User: Which surface of the target, ETS-domain lacking from Nymphalidae, does this antibody Fv cover?

Target: MPTQARCDRVPPASCDTWGVDLRALQEDDLPLDPRRWSRLEAGRWVSVRGGRPERFPMNGKALCLMTMDMFRAREPEHGLNIYQDFRRRLGKALALQELLEKLSK

Starting design: VH: EVQLVESGGGLVQPGGSLRLSCAASGFTLSDYSMHWVRQAPGQGLEWVAYINTAGGSTSYADSVKGRFTISADTSKNTAYLQMNSLRAEDTAVYYCARDEFEGEFFEFIGFFGYWGQGTLVTVSS VL: DIQMTQSPSSLSASVGDRVTITCRASQSSSNHIAWYQQKPGKAPKLLIYSEFLLDSGVPSRFSGSRSGTDFTLTISSLQPEDFATYYCQQLGSSSSSLTFGQGTKVEIK

A model of the two together, with the target as the first chain:
Amino acid sequence: MPTQARCDRVPPASCDTWGVDLRALQEDDLPLDPRRWSRLEAGRWVSVRGGRPERFPMNGKALCLMTMDMFRAREPEHGLNIYQDFRRRLGKALALQELLEKLSK
Amino acid sequence: EVQLVESGGGLVQPGGSLRLSCAASGFTLSDYSMHWVRQAPGQGLEWVAYINTAGGSTSYADSVKGRFTISADTSKNTAYLQMNSLRAEDTAVYYCARDEFEGEFFEFIGFFGYWGQGTLVTVSS
Amino acid sequence: DIQMTQSPSSLSASVGDRVTITCRASQSSSNHIAWYQQKPGKAPKLLIYSEFLLDSGVPSRFSGSRSGTDFTLTISSLQPEDFATYYCQQLGSSSSSLTFGQGTKVEIK
């Protein structure tokens, strides 16, 4: 399935020329790919997970470089679970990216 | 859409001064650290300076320390590079870039997800 | 500061070739490397984080790897749009400034 050359000019209602509804894969109102999270989105995610967002004043791209121990240092009680959720979401996004790339070729 | 637009480049004599601007849109400047990176004609990339817009801390490459000053005006969503005592070797395209990291507790600073188009500074008699 | 020695300085390759570019850090530490692609007249574009191979939207033919202080960018099957200059960049910290490699120009025959 070829990628449309004018996807970036698609009307606001849809950017996905493949017909794939990516909203069906989303768990919440955060971007599916954690690498796209703003600092505020990451903070809301931390807060929902029981953490203190001021301990994670960074965007999703920065979170990608953090280790489990760095999460646990910032949130001793919740840090492990927060880290595991982040890695699960990132893994899902990377798998989807690879799948969509294969389908476009 | 995140955009960075540099301006203020031009021709200047050695010993002169120039102020570059980096107008940001699509994000709030105070949420990110900002950098200047330059590229002399036909050459590679050289990091110049950094400002943490939240805390105001700055850092400079040795080649520009004491001559260049990075600053930011969050009310205008704009970063600046004041360049004094300019030399021929300062001739370059100057890019502003947004750091995808923020804060002094990060063990890593300075990878750049968004760049401006660049503005040319020529230092020549 | 950590010096990044990038090699080769240039190379020529055909479409479909596997291309490998290496950066070496001058000392071992908690190094993390970003990789950028730059086309003539354009700003650099982020390709890869050190621990996570690809920035969002970057094709999977690009990959990064590490062995000690040697960092490698690989293009598994070179495409016409991959003609560019590639830079590695050592991320800075509170105790060291960030540095770029000298660049590798990839020319397509």

Reply: It covers a patch of helices and loops centered on target M58 to L65, with hydrophobic side chains beside the positively charged target R39 and K61. Heavy-chain CDR-H3 and the region around light-chain CDR-L2 make most of the contacts. Numbering runs sequentially along each chain, not by an antibody scheme. All structures and binding outcomes here are computer predictions, not measurements.

User: The first trial combines heavy-chain E107D/F108L with light-chain L91A. E107 grazes target M70, L91 grazes target L65, and F108 has no stable contact. What happens?

Reply: The combination is predicted to bind more weakly than the starting design, which remains the current lead. The model cannot place it reliably. All three side chains shrink, possibly leaving gaps, but their effects cannot be separated.

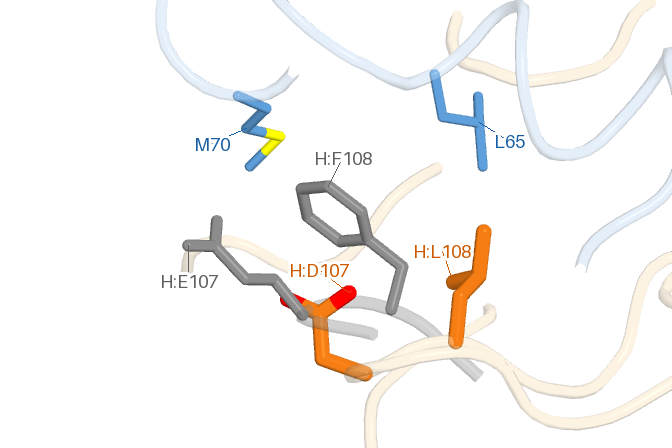
Heavy-chain E107D/F108L near target L65 and M70, with old side chains in gray, new ones in orange and target residues in blue. Each close-up shows one of several predicted models, with close polar atoms joined by dashes; the text counts only contacts that most of the models share.

User: What about heavy-chain E100N/E107D with light-chain H32N? E100 lies against target K61, forms a salt bridge with it and hydrogen-bonds through its backbone to target N59. E107 grazes target M70, and H32 has no lasting contact.

Reply: The calculation disfavors this set, and its pose is uncertain. Neutral asparagine cannot form the salt bridge, a plausible cost, though the other mutations may contribute.

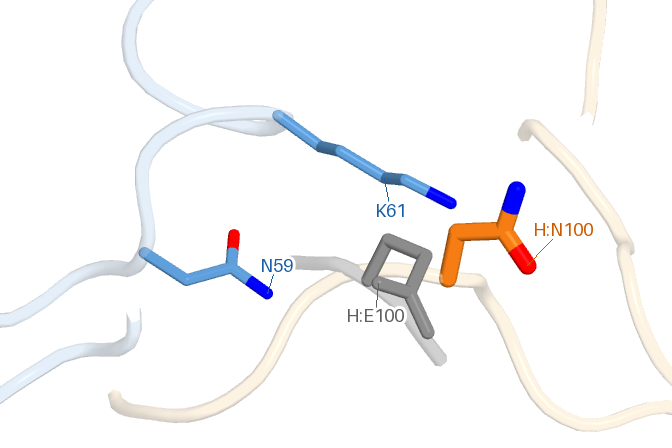
Heavy-chain E100N beside target N59 and K61.

User: And heavy-chain F101H/F105A/F108L? F101 rests on target A62 and L65, F105 rests on target M58, and F108 has no regular partner.

Reply: This variant is less likely to bind, by the model. No dependable pose emerges. Replacing these phenylalanines together may remove too much hydrophobic surface.

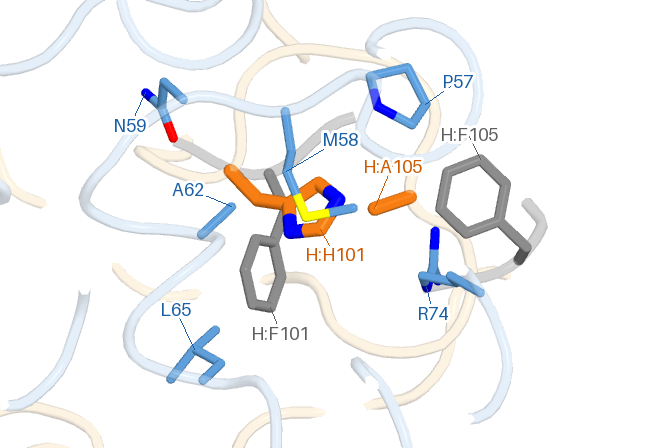
Heavy-chain F101H/F105A with target residues including M58, A62 and L65.

User: How does heavy-chain F101S/G113R with light-chain E51D fare? F101 covers target A62 and L65, G113 brushes target K61, and E51 makes no consistent contact.

Reply: It is computed to be strongly unfavorable, with no trustworthy pose. Serine offers little hydrophobic cover, and arginine could bring a repelling charge near target K61. Either might matter.

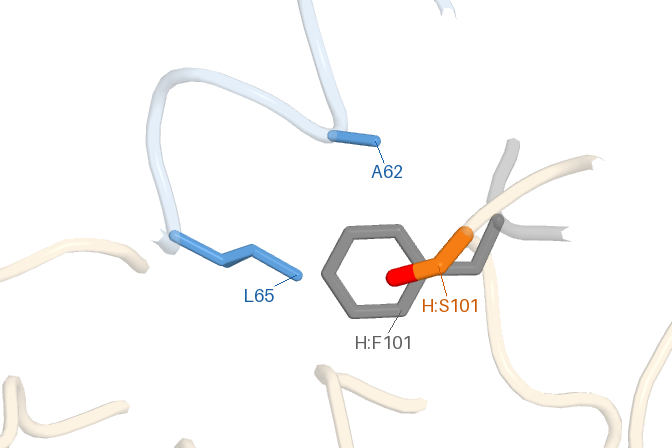
Heavy-chain F101S beside target A62 and L65.

User: Take heavy-chain F101Y with light-chain Y49L/S56F. Besides F101 on target A62 and L65, Y49 leans on target K61 and S56 hydrogen-bonds to target D33.

Reply: Together they are predicted to be neutral, so the current lead stays. Y101 keeps target A62, while L49 meets target R35 and F56 meets target R36. Heavy-chain F108 also settles against target M70, and light-chain L91 against target L65. Gains and losses may cancel.

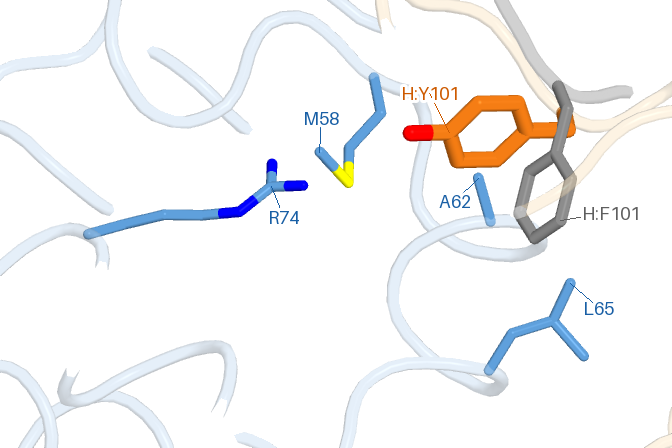
Heavy-chain F101Y with target M58, A62, L65 and R74.

User: What does light-chain G92D do? This CDR-L3 glycine has no stable contact with the target.

Reply: It is predicted to be deleterious, and the pose is unresolved. Contacts do not explain this, though the loop may need glycine's flexibility or tolerate the added charge poorly.

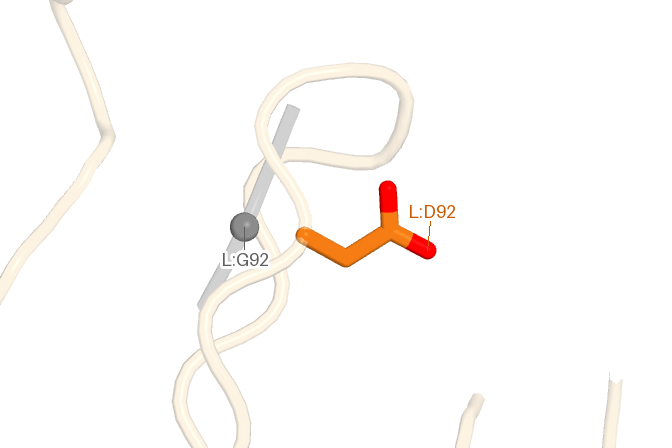
Light-chain G92D, with no target residue near enough to show.

User: What about heavy-chain E104Y with light-chain S29I/E51A? None of the original residues touches the target consistently.

Reply: This design is predicted to bind much more tightly and becomes the current lead, with all three mutations carried forward. Y104 forms a backbone-to-backbone hydrogen bond with target P57, while I29 and A51 still have no regular contact. Heavy-chain F108 now meets target M70, light-chain L91 rests on target L65, and light-chain H32 hydrogen-bonds to that leucine's backbone. Hydrogen bonds from light-chain L54 to target R35 and light-chain S60 to target E101 disappear.

The loops may be seating better around target L65, but no single mutation can be credited.

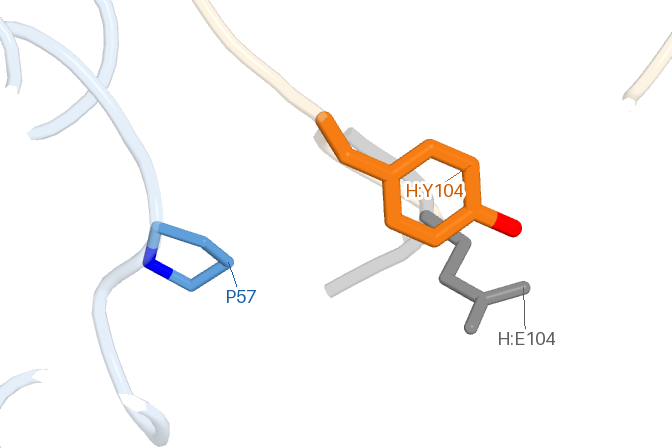
Heavy-chain E104Y near target P57, with the previous binder overlaid on the new pose.

User: In this lead, light-chain L91 sits against target L65. How does L91H compare?

Reply: The calculation strongly disfavors it. Histidine still reaches target L65, but heavy-chain E107 loses its contact with target M70. A flat, polar ring probably suits this hydrophobic spot less well than leucine and may disturb the neighboring loop.

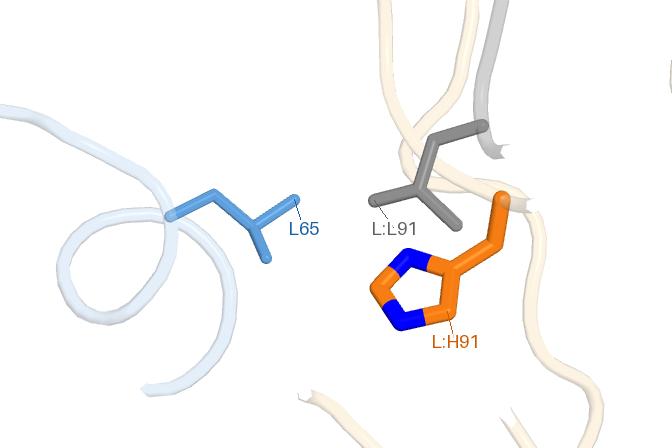
Light-chain L91H beside target L65.

User: And heavy-chain F101H alone? The phenylalanine now touches target K61, A62 and L65.

Reply: Binding is predicted to be weaker. Histidine retains target A62 and L65 but loses K61. The position seems to prefer a larger, less polar ring, consistent with tyrosine being tolerated in an earlier combination.

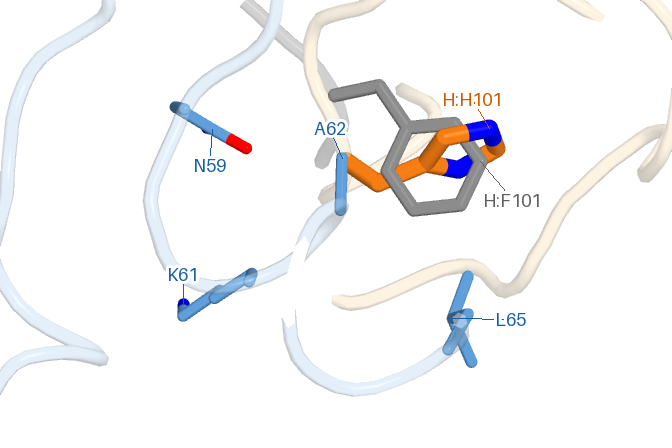
Heavy-chain F101H with target N59, K61, A62 and L65.

User: Light-chain H32 in CDR-L1 lies against target L65 and hydrogen-bonds to its backbone. What comes of H32M?

Reply: The variant is far less likely to bind, by the model. Methionine keeps the nonpolar contact but loses the hydrogen bond. Heavy-chain F101, Y104 and E107 also lose their contacts with target K61, P57 and M70, respectively. That bond may help hold the wider interface in register.

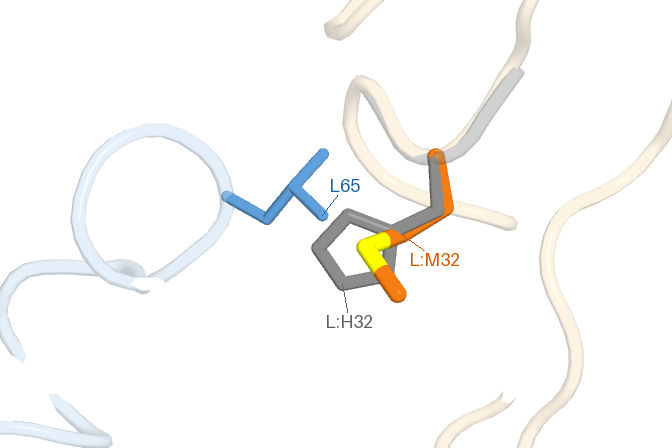
Light-chain H32M beside target L65.

User: What if the same histidine, with the same contacts to target L65, undergoes light-chain H32Y?

Reply: That is computed to be unfavorable, though less so than methionine. Tyrosine preserves both interactions. Heavy-chain F105 gains target L65 and light-chain S60 regains its bond to target E101, but heavy-chain E107 loses target M70. A hydrogen bond alone appears insufficient, and histidine's compact ring may simply fit better.

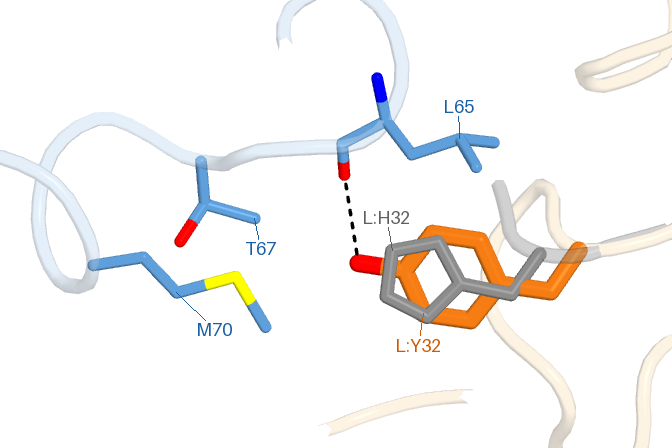
Light-chain H32Y with target L65, T67 and M70.

User: Consider heavy-chain E102D. The glutamate lies against target R39 and N59, hydrogen-bonds to the R39 backbone and uses its own backbone to bond with N59.

Reply: It is predicted to be strongly deleterious. Aspartate keeps only a close contact with target N59. Heavy-chain F101 also loses target K61, and heavy-chain Y104 loses its bond to target P57. The charge is unchanged, so reach probably matters: a side chain one methylene shorter seems unable to anchor the loop.

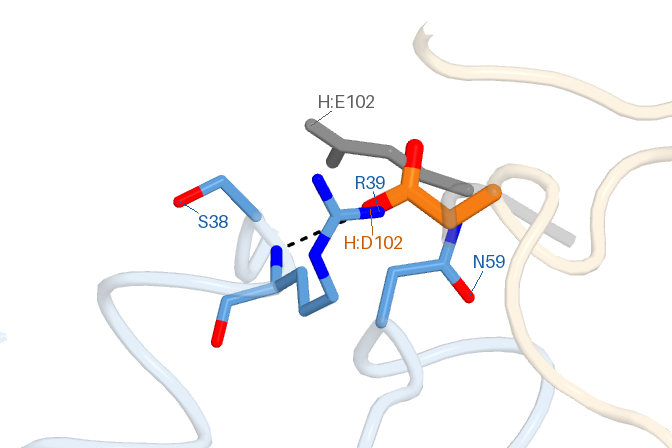
Heavy-chain E102D with target S38, R39 and N59.

User: How about heavy-chain F101H/E107D/F108L? F101 touches target K61, A62 and L65. E107 contacts target M70 and forms a salt bridge with target R74, while F108 covers target L65 and M70.

Reply: This combination is predicted to bind much more weakly. H101 loses target K61, and D107 keeps the salt bridge but loses target M70. L108 retains both partners. The drop exceeds that of F101H alone, suggesting an added cost from one or both of the other mutations in this setting.

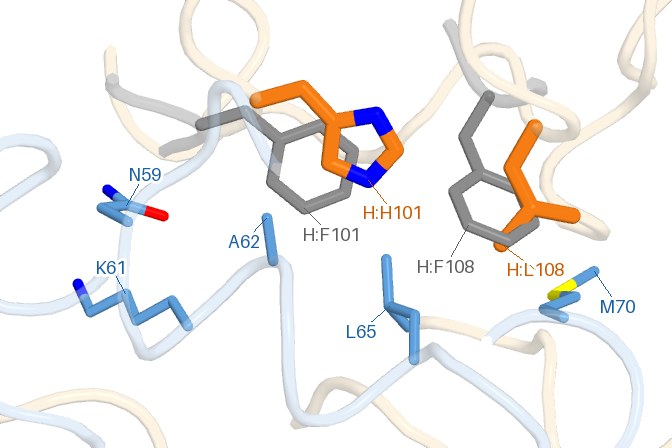
Heavy-chain F101H/F108L with target residues including K61, A62, L65 and M70.

User: And heavy-chain F108L by itself, replacing the ring that covers target L65 and M70?

Reply: It is favored by the calculation and joins the current lead. Leucine keeps target L65 and gives up M70, while heavy-chain F105 gains both. Heavy-chain F101 loses target K61. The smaller side chain plausibly makes room for F105 to settle onto the hydrophobic patch.

This makes E107D the likelier added cost in the previous trial, although it is never tested alone. It also shows how a combination can hide a useful mutation.

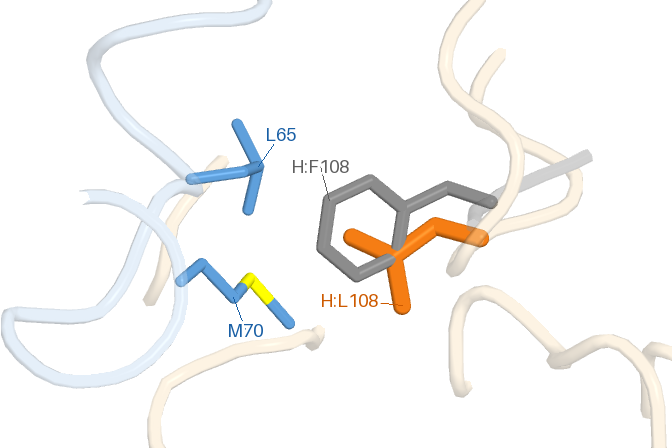
Heavy-chain F108L beside target L65 and M70.

User: Light-chain L91 still rests on target L65. What does L91Q do?

Reply: It is computed to be highly unfavorable. Glutamine only skims target L65, heavy-chain F105 loses target A62 and L65, and a backbone hydrogen bond from heavy-chain E102 to target N59 disappears. As with histidine, a polar group seems a poor substitute within this hydrophobic cluster.

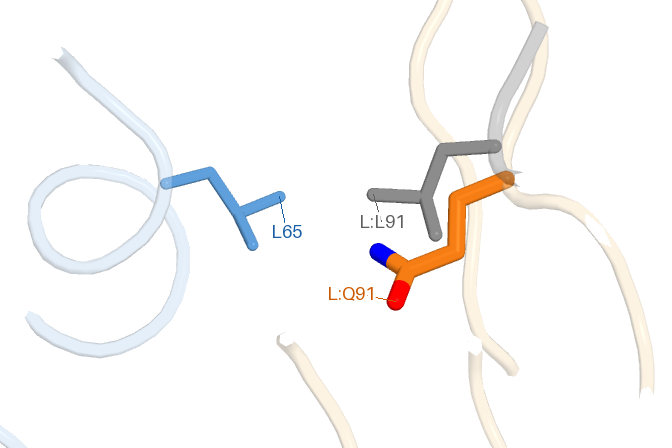
Light-chain L91Q beside target L65.

User: What about light-chain L54V? This CDR-L2 leucine only brushes target R35.

Reply: It is predicted to be neutral, and the current lead is kept. Valine makes the same glancing contact, suggesting that this peripheral side chain contributes little.

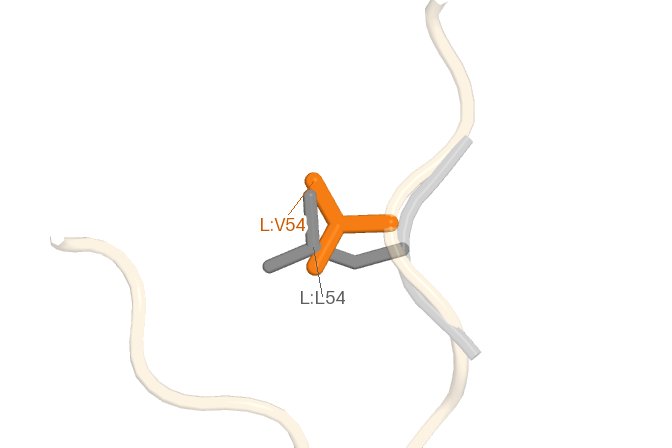
Light-chain L54V, with no target residue close enough to appear.

User: Which design is best overall, and what does this target want from a binder?

Reply: The best carries heavy-chain E104Y/F108L and light-chain S29I/E51A. It is predicted to bind much more tightly than the starting design, with a confidently modelled interface.

Final design: VH: EVQLVESGGGLVQPGGSLRLSCAASGFTLSDYSMHWVRQAPGQGLEWVAYINTAGGSTSYADSVKGRFTISADTSKNTAYLQMNSLRAEDTAVYYCARDEFEGYFFELIGFFGYWGQGTLVTVSS VL: DIQMTQSPSSLSASVGDRVTITCRASQSISNHIAWYQQKPGKAPKLLIYSAFLLDSGVPSRFSGSRSGTDFTLTISSLQPEDFATYYCQQLGSSSSSLTFGQGTKVEIK

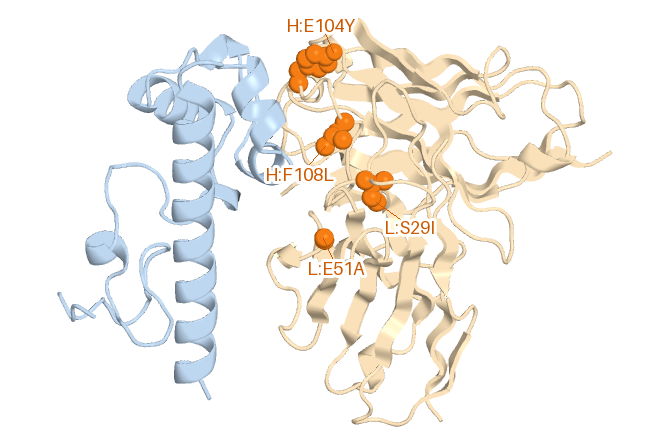
The whole final complex, with the target in pale blue, the binder in pale orange and side chains that differ from the start as orange spheres.

The predictions favor a hydrophobic cluster around target L65: phenylalanines at heavy-chain 101, 105 and 111, and leucines at heavy-chain 108 and light-chain 91. Heavy-chain F105 spreads across target M58, A62, L65, M66 and M70, apparently helped by its smaller neighbor at 108.

Around that cluster, they favor hydrogen bonds to the target's backbone, from light-chain H32 to L65, light-chain S50 to C64, heavy-chain Y104 to P57, and heavy-chain E102 to R39 and N59. Acidic residues meet the basic rim: heavy-chain D31 and E102 pair with target R39, heavy-chain E100 and light-chain D55 with target K61, and heavy-chain E107 with target R74. Several of these positions are never tested individually.

The predictions argue against polar replacements at light-chain 91, histidine at heavy-chain 101, methionine or tyrosine at light-chain 32, and aspartate at light-chain 92. They also disfavor shortening the glutamate at heavy-chain 102 and, less certainly, at 107, where reach appears to matter alongside charge.